A nanobody against macrophage mannose receptor 1-like, mutant by mutant

Our target is macrophage mannose receptor 1-like from Diabrotica virgifera virgifera, possibly a single domain of it.

The target sequence: TIEAPTPLRGLRGFDKEKDTIVFEDTIYYIGYAWEGNWLQAMFHCKSLDMDLLSIESKEENDFLSRKLKELLQGREYNFYTSGTRLPYNKWIWMSTGRPVTFTNWKPNEPNNYMDNDETCIEVQYRYETGLRWNDENRETSDNVICEAKITKDCELNSYNNV

The starting nanobody, numbered sequentially like the target: EVQLLESGGGLVQPGGSLRLSCAASGRTFSNAPMAWFRQAPGKERELVSEITWNGNTKYADSVKGRFTISRDNSKNTLYLQMNSLKPEDTAVYYCNALVDEGGFVLNYWGQGTLVTVSS

Folding the sequences together gives this model.
Amino acid sequence: TIEAPTPLRGLRGFDKEKDTIVFEDTIYYIGYAWEGNWLQAMFHCKSLDMDLLSIESKEENDFLSRKLKELLQGREYNFYTSGTRLPYNKWIWMSTGRPVTFTNWKPNEPNNYMDNDETCIEVQYRYETGLRWNDENRETSDNVICEAKITKDCELNSYNNV
Amino acid sequence: EVQLLESGGGLVQPGGSLRLSCAASGRTFSNAPMAWFRQAPGKERELVSEITWNGNTKYADSVKGRFTISRDNSKNTLYLQMNSLKPEDTAVYYCNALVDEGGFVLNYWGQGTLVTVSS
Repeated sequence: TIEAPTPLRGLRGFDKEKDTIVFEDTIYYIGYAWEGNWLQAMFHCKSLDMDLLSIESKEENDFLSRKLKELLQGREYNFYTSGTRLPYNKWIWMSTGRPVTFTNWKPNEPNNYMDNDETCIEVQYRYETGLRWNDENRETSDNVICEAKITKDCELNSYNNV
Repeated sequence: EVQLLESGGGLVQPGGSLRLSCAASGRTFSNAPMAWFRQAPGKERELVSEITWNGNTKYADSVKGRFTISRDNSKNTLYLQMNSLKPEDTAVYYCNALVDEGGFVLNYWGQGTLVTVSS
């Protein structure tokens, strides 16, 4: 059963074909109207019963790039992901606890500047290039993409039939 | 019903000016990014200008310096002042809003208003 995450259910004007962004077992929310620093982004997605984005394959990156092109129509946005090197000075996805293996950095990123201010992964959406990755200071205000698994095991306390 | 209604299009000579309006109804859009798009015959729709809720603006290079986007939240209306018009500005101009409604991203589109720049 495909169920929208809590913030997506019952939404007036919801167009399942346009508003439901699903790749394999993952559903996404594009939070272009929310801004905050990296920690706030992590918390915001959790408050929606979702996780901050992790991109673990080229196919996932390309899929999101295509969907954002349809949605944003040439608008440019930057979005936080859960990617960070803060815990261990190695890039990890905080939302999954797995190392970053697939990458799609912009040319010359992550750069070699000699401070540790740029410890988080943001994705930058641009019309011509799709999603490319940049390291960013965790205090910079950015938009957010949240994700959630379409659960096969979750049955308890479900309000999906409302 | 939520609606975006464009007006102010028409025929104008090169070098002339027009002001487009987009009246929104059925809800407020004060917290939504709003934008003008245009589509010339046989071409893809392109972003002309956008404005955020706090007044930040962006313009396509082809219109920078000639067009000015603005909004009046008290009237729930978006404007595009178009000066120094050129034949290549001929297009149907569409108003657009990106709305976050309960966590969903929704595109609302107007029906468009035709601008023709011709001698």

Every structure here is computed, and each verdict rests on a prediction of the interface rather than a measured affinity.

We begin with M34L+N96V+G102P+F104K, and the predicted effect on binding is strongly negative. No reliable pose emerges, so we can only ask what is given up. In the binder's CDR3, Asn96 hydrogen bonds to the target's Arg75, which a valine side chain cannot do. Binder Phe104 lies against target Leu8, Leu11, Phe14 and Asp19, a mostly oily patch that may not welcome lysine. Met34 and Gly102 only graze the target. With four mutations at once, we cannot assign blame, and the starting design remains our template.

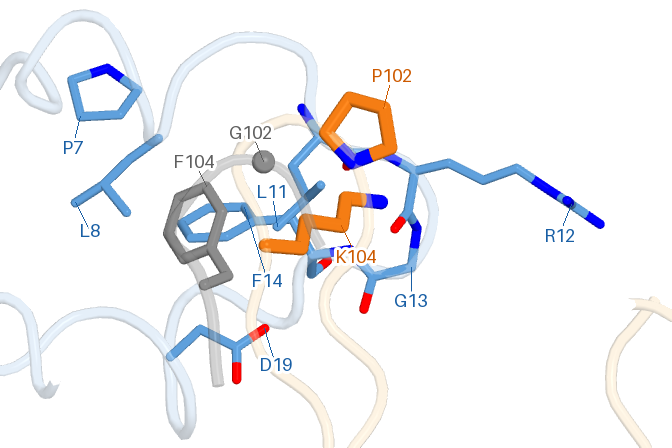
F104K and G102P are overlaid on the template's pose near target Leu8, Leu11, Phe14 and Asp19, with old side chains gray, new ones orange and target residues blue. The close-ups each come from a single predicted structure, whose polar contacts are dashed; the description keeps to bonds found in a majority of the models.

Here is the call for A35V+L98Y+L106F+N107V: predicted binding is far down. Again the model cannot place the nanobody with confidence. In the template, Leu98 rests on the target's Tyr32 and Arg75, and Asn107 hydrogen bonds to the backbone of target Leu71, while binder Ala35 and Leu106 make only slight contact. Crowding at 98 or the missing polar group at 107 could each contribute.

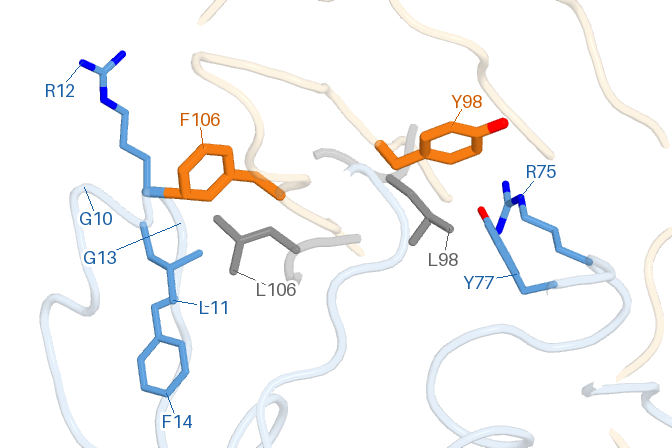
L98Y and L106F are shown with target Leu11, Phe14, Arg75 and Tyr77.

Following N31T+N56K+G102P+F104L, the target is expected to be bound far better than by the template. The binder's Pro102 now packs against target Leu48, where glycine only brushed Leu11. Binder Leu104 keeps target Leu8 and Asp19 from the phenylalanine's wider footprint. Thr31 in CDR1 just reaches target Ala33, and Lys56 in CDR2 has no lasting contact. Elsewhere, binder Trp53 settles on target Trp34, and the hydrogen bonds around target Tyr32 rearrange. The credit belongs to the set, and all four mutations go into the template.

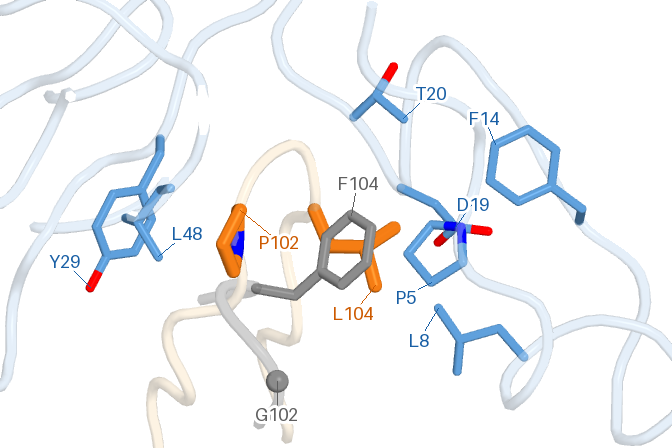
F104L and G102P are shown with target Leu8, Phe14, Asp19 and Leu48.

The D100H mutant is predicted to bind much less tightly than the template. Look at what the binder's Asp100 does from its place in CDR3. It hydrogen bonds to the target's Tyr29 and to the backbone of Tyr32 and Ala33, and it nestles against Gly31. A compact carboxylate is well suited to accepting several hydrogen bonds. Histidine is larger and mostly neutral, so it presumably cannot reproduce that network, and no convincing pose is found.

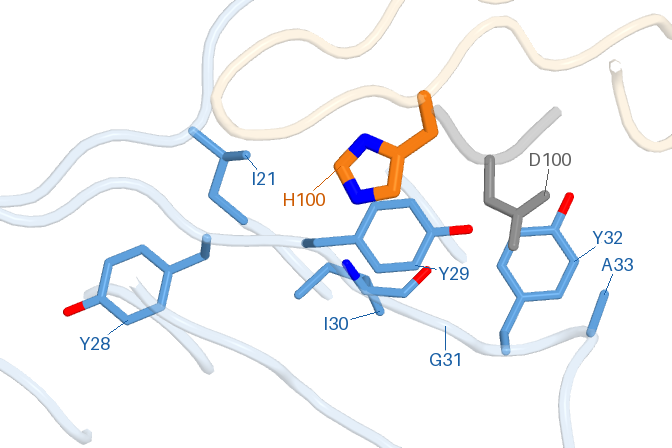
D100H is shown with target Tyr29, Gly31, Tyr32 and Ala33.

In the model, E50R+N96I+L98F+N107G appears to compromise binding severely. The binder's Glu50, in CDR2, forms a salt bridge with target Arg75 and a hydrogen bond with Tyr77, so arginine here would set one positive charge against another. The mutant also removes Asn96's hydrogen bond to that same Arg75, enlarges Leu98 and strips away the side chain that Asn107 rests on target Leu71. Repulsion is a tempting explanation, but we have neither a dependable pose nor an isolated mutation to test it.

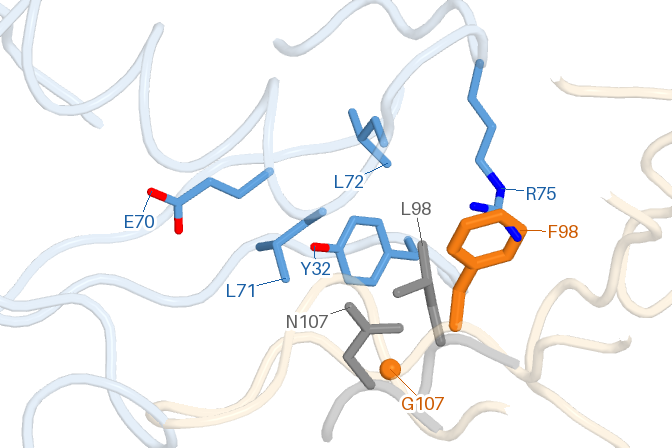
L98F and N107G are overlaid on the template's pose near target Tyr32, Leu71 and Arg75.

Next comes L98R alone, and its computed effect on binding is strongly negative. The binder's Leu98 sits among target Tyr32, Leu71 and Arg75, where an aromatic ring, a leucine and the stem of an arginine offer nonpolar surface. The new arginine would probably bury a charge there, beside a like charge. The model finds no trustworthy pose.

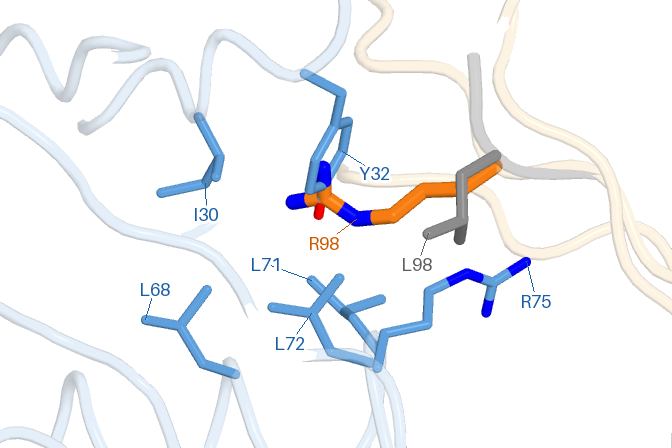
L98R is overlaid on the template's pose near target Tyr32, Leu71, Leu72 and Arg75.

For L106Y, the call is that predicted binding is sharply down. This is a puzzle, because the binder's Leu106 has no steady contact to lose, and tyrosine merely grazes target Leu71. Farther off, binder Trp53 leaves target Trp34, and binder Asp100 loses contact with Gly31 and its bond to the Tyr32 backbone, although Val99 gains a bond to that tyrosine. Perhaps the ring disturbs the shape of CDR3, but the local contacts do not explain the result.

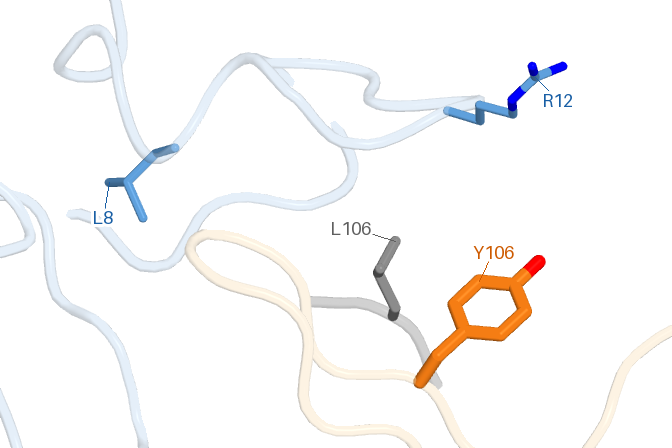
L106Y is shown with target Leu8 and Arg12.

With V105P, we expect the target to be bound far worse than by the template. The binder's Val105 packs against target Asp19, Thr20, Ile21 and Leu71, and pairs with Asp19 backbone to backbone. Proline has no amide hydrogen and restricts the chain, which plausibly undoes that arrangement. The pose shifts, and the proline is left with only glancing contact to target Tyr32 and Leu71.

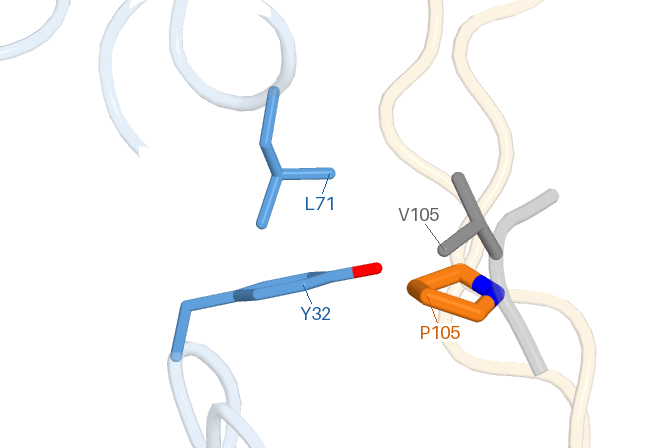
V105P is shown near target Tyr32 and Leu71, with the old binder laid onto the new pose.

The L98Y mutant forms a complex predicted to be much weaker than the template's. The tyrosine keeps the leucine's contacts with target Tyr32 and Leu71 and even adds a hydrogen bond to the Ile30 backbone. However, it no longer packs on Arg75, and in the binder's CDR2, Trp53 lets go of target Trp34 and Glu35 while Lys58 loses its bond to the Glu76 backbone. The larger ring seems to fit only at a cost to the rest of the interface.

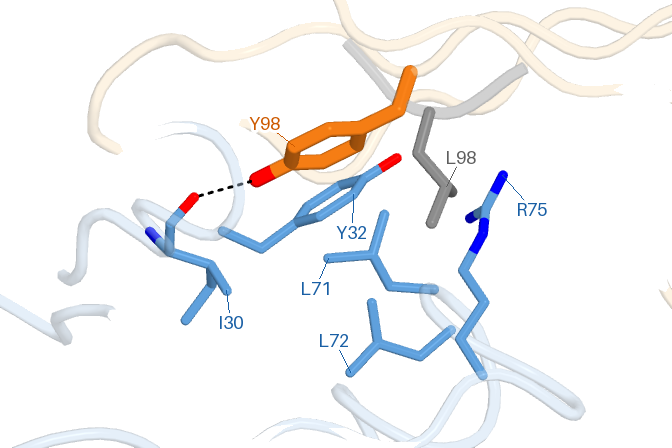
L98Y is shown with target Ile30, Tyr32, Leu71 and Arg75.

Computationally, V105D appears to compromise binding, though less drastically than the proline. Aspartate still touches the target's Ile21 and Leu71, but the valine's packing on Asp19 and Thr20 is gone, along with the backbone pairing. A negative charge between hydrophobic residues, close to another aspartate, is probably a poor match. New hydrogen bonds elsewhere do not make up the difference.

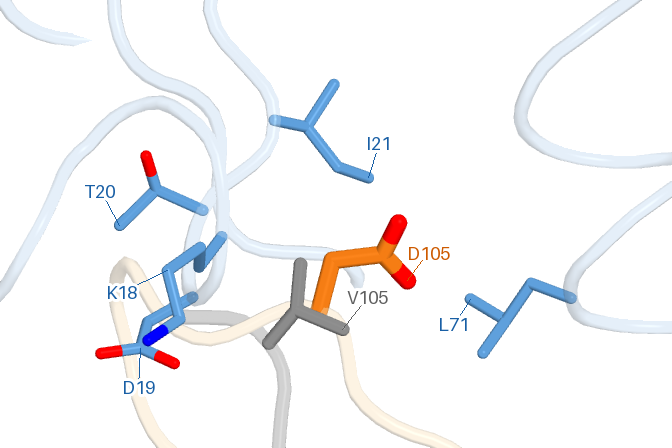
V105D is shown with target Asp19, Thr20, Ile21 and Leu71.

The predicted effect of D100W on binding is heavily negative. Tryptophan removes the binder's carboxylate from its partners, target Tyr29 and the backbone of Tyr32 and Ala33, and puts a large ring system in its place. As with histidine, there is no credible pose. Both results suggest that this position needs a small hydrogen bond acceptor.

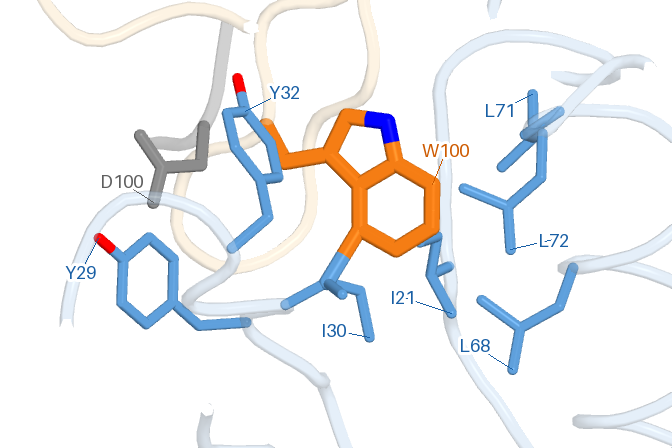
D100W is shown with target Tyr29, Ile30, Tyr32 and Leu71.

Here is the call for P102G: modelled binding is down. This reverses one of the four mutations we adopted, so it tells us that the binder's proline contributes. Glycine loses the packing on target Leu48 and only skims Pro7, Leu8 and Leu11, although binder residues 98 to 100 gain backbone bonds to Tyr32. Proline likely supplies both nonpolar surface and a stiffer loop.

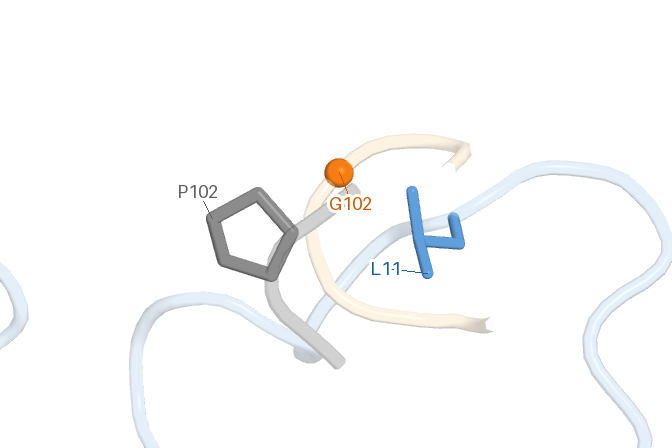
P102G is shown near target Leu11, with the old binder laid onto the new pose.

After P33N, the target is predicted to be bound better than by the template. In the binder's CDR1, Pro33 simply leans on target Tyr32. Asparagine hydrogen bonds both to that residue's backbone and to Tyr77, so its amide seems to satisfy polar groups that proline could not. Binder Trp53 trades its packing on target Trp34 and Glu35 for a bond to the Ala33 backbone. We carry Asn33 forward.

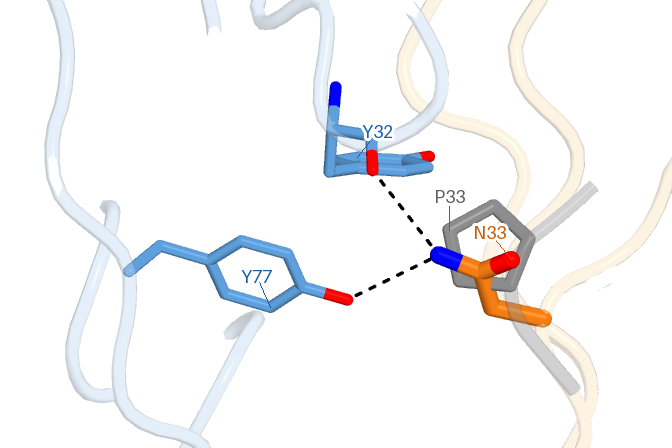
P33N is shown with target Tyr32 and Tyr77.

On this new template, the L98Y mutant is predicted to bind far less tightly. Binder Leu98 still lies among the target's Tyr32, Leu71 and Arg75, and this time the tyrosine version yields no reliable pose at all. The same loss in two backgrounds supports the idea that the ring is a poor fit for this space.

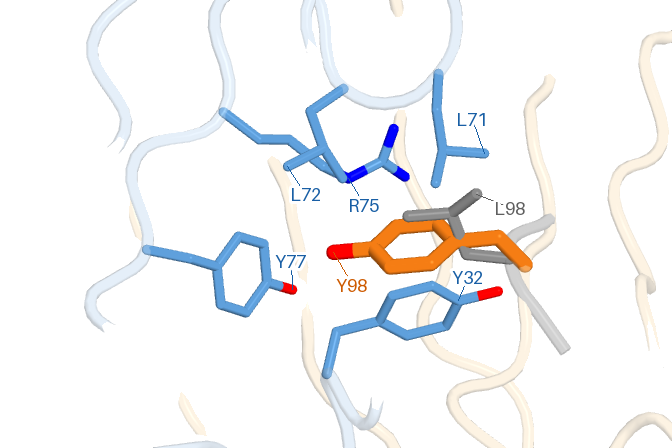
L98Y is overlaid on the template's pose near target Tyr32, Leu71, Arg75 and Tyr77.

According to the model, G103L appears to boost binding. The binder's Gly103 passes close to several target residues with no side chain to engage them. Leucine packs against target Pro7, Tyr29 and Leu48, apparently filling a vacant hydrophobic patch. The pose shifts too: binder Thr31 and Trp53 now hydrogen bond to target Tyr32, while binder Asn33 packs on it instead of bonding to its backbone. Leu103 joins the template.

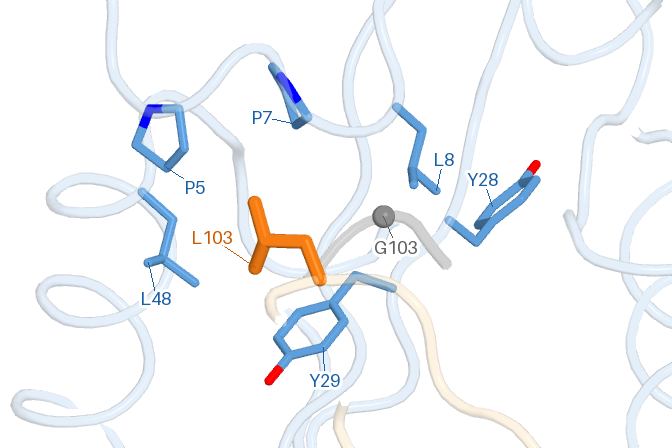
G103L is shown with target Pro7, Leu8, Tyr29 and Leu48.

For E50K+N54H+L98I+L103V, the expected effect on binding is strongly negative. Lysine reverses the binder's charge opposite target Arg75, and histidine replaces the Asn54 that hydrogen bonds to target Glu35. Two well-packed binder leucines also give way to side chains that branch closer to the backbone. Any of these could matter, and the model offers no firm pose to help us choose.

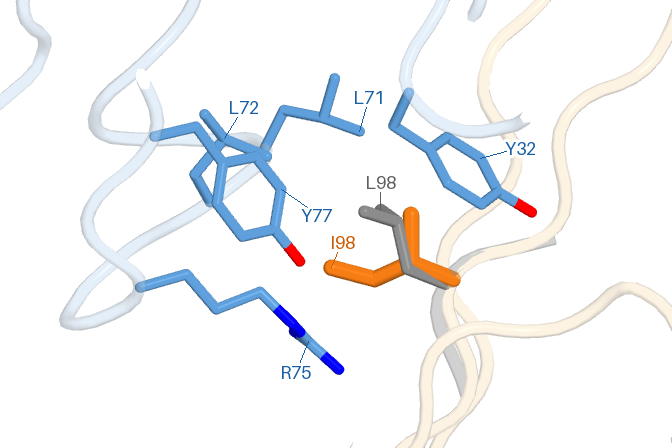
L98I is overlaid on the template's pose near target Tyr32, Leu71, Leu72, Arg75 and Tyr77.

The call for L98V is that predicted binding is far down. In this template, the binder's Leu98 reaches target Tyr32, Leu71, Leu72, Arg75 and Tyr77, and its backbone bonds to Tyr32. The shorter valine packs on only Tyr32 and Arg75. Since smaller, larger and charged replacements all lose, the site seems to select for leucine's shape as well as its hydrophobicity.

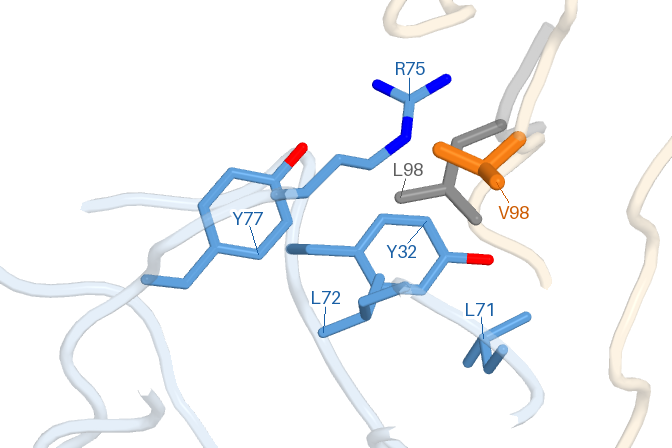
L98V is shown with target Tyr32, Leu71, Leu72, Arg75 and Tyr77.

Following N54S+D100N+L104F+L106I, the target is expected to be bound far worse than by the template. The binder's Ser54 falls short of hydrogen bonding to target Glu35. Asn100 keeps its backbone bond to target Tyr32, but exchanges the bond to Tyr29 for one to the Ile30 backbone. Phe104 touches target Asp19 just as leucine did, while Ile106 loses that contact. Binder Thr31 and Trp53 also release target Tyr32. The losses are spread out, and we cannot single out one mutation.

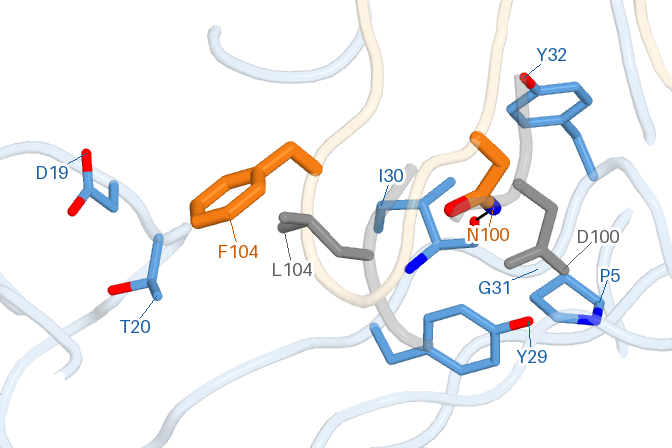
D100N and L104F are shown with target Asp19, Tyr29, Ile30 and Tyr32.

That leaves N31T+P33N+N56K+G102P+G103L+F104L as our best design, predicted to bind far better than the start and with a confidently modelled interface.

Its sequence: EVQLLESGGGLVQPGGSLRLSCAASGRTFSTANMAWFRQAPGKERELVSEITWNGKTKYADSVKGRFTISRDNSKNTLYLQMNSLKPEDTAVYYCNALVDEPLLVLNYWGQGTLVTVSS

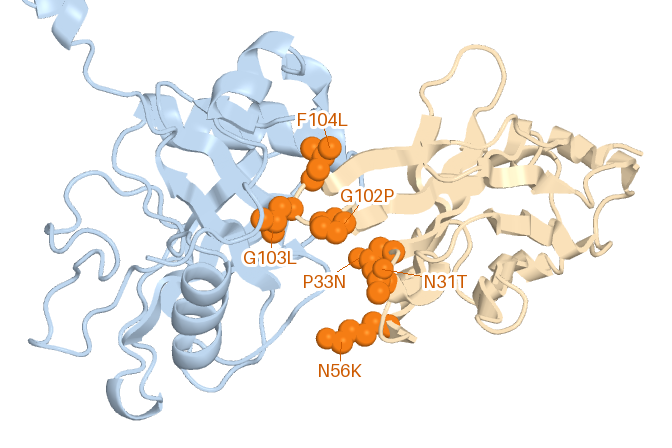
The final complex is shown with the target pale blue, the binder pale orange and the side chains that differ from the start as orange spheres.

So what does this target want? The predictions favor a binder that surrounds the target's Tyr32 and Arg75. At the center, they favor leucine at binder position 98 and aspartate at 100, which hydrogen bonds to target Tyr29. Along CDR3, they favor proline at 102, leucine at 103 against target Pro7, Tyr29 and Leu48, and a small hydrophobic valine at 105. In CDR1, they favor asparagine at 33, bonding to target Arg75 and Tyr77.

The best model also pairs binder Glu50 and Asn96 with target Arg75, and binder Asn54 and Lys56 with target Glu35, while binder Trp53 covers target residues 32 to 35. These look worth keeping, though none is tested alone. The predictions argue against tyrosine, arginine or valine at 98, bulky rings at 100, proline or aspartate at 105 and tyrosine at 106, and, less directly, against a positive charge at 50.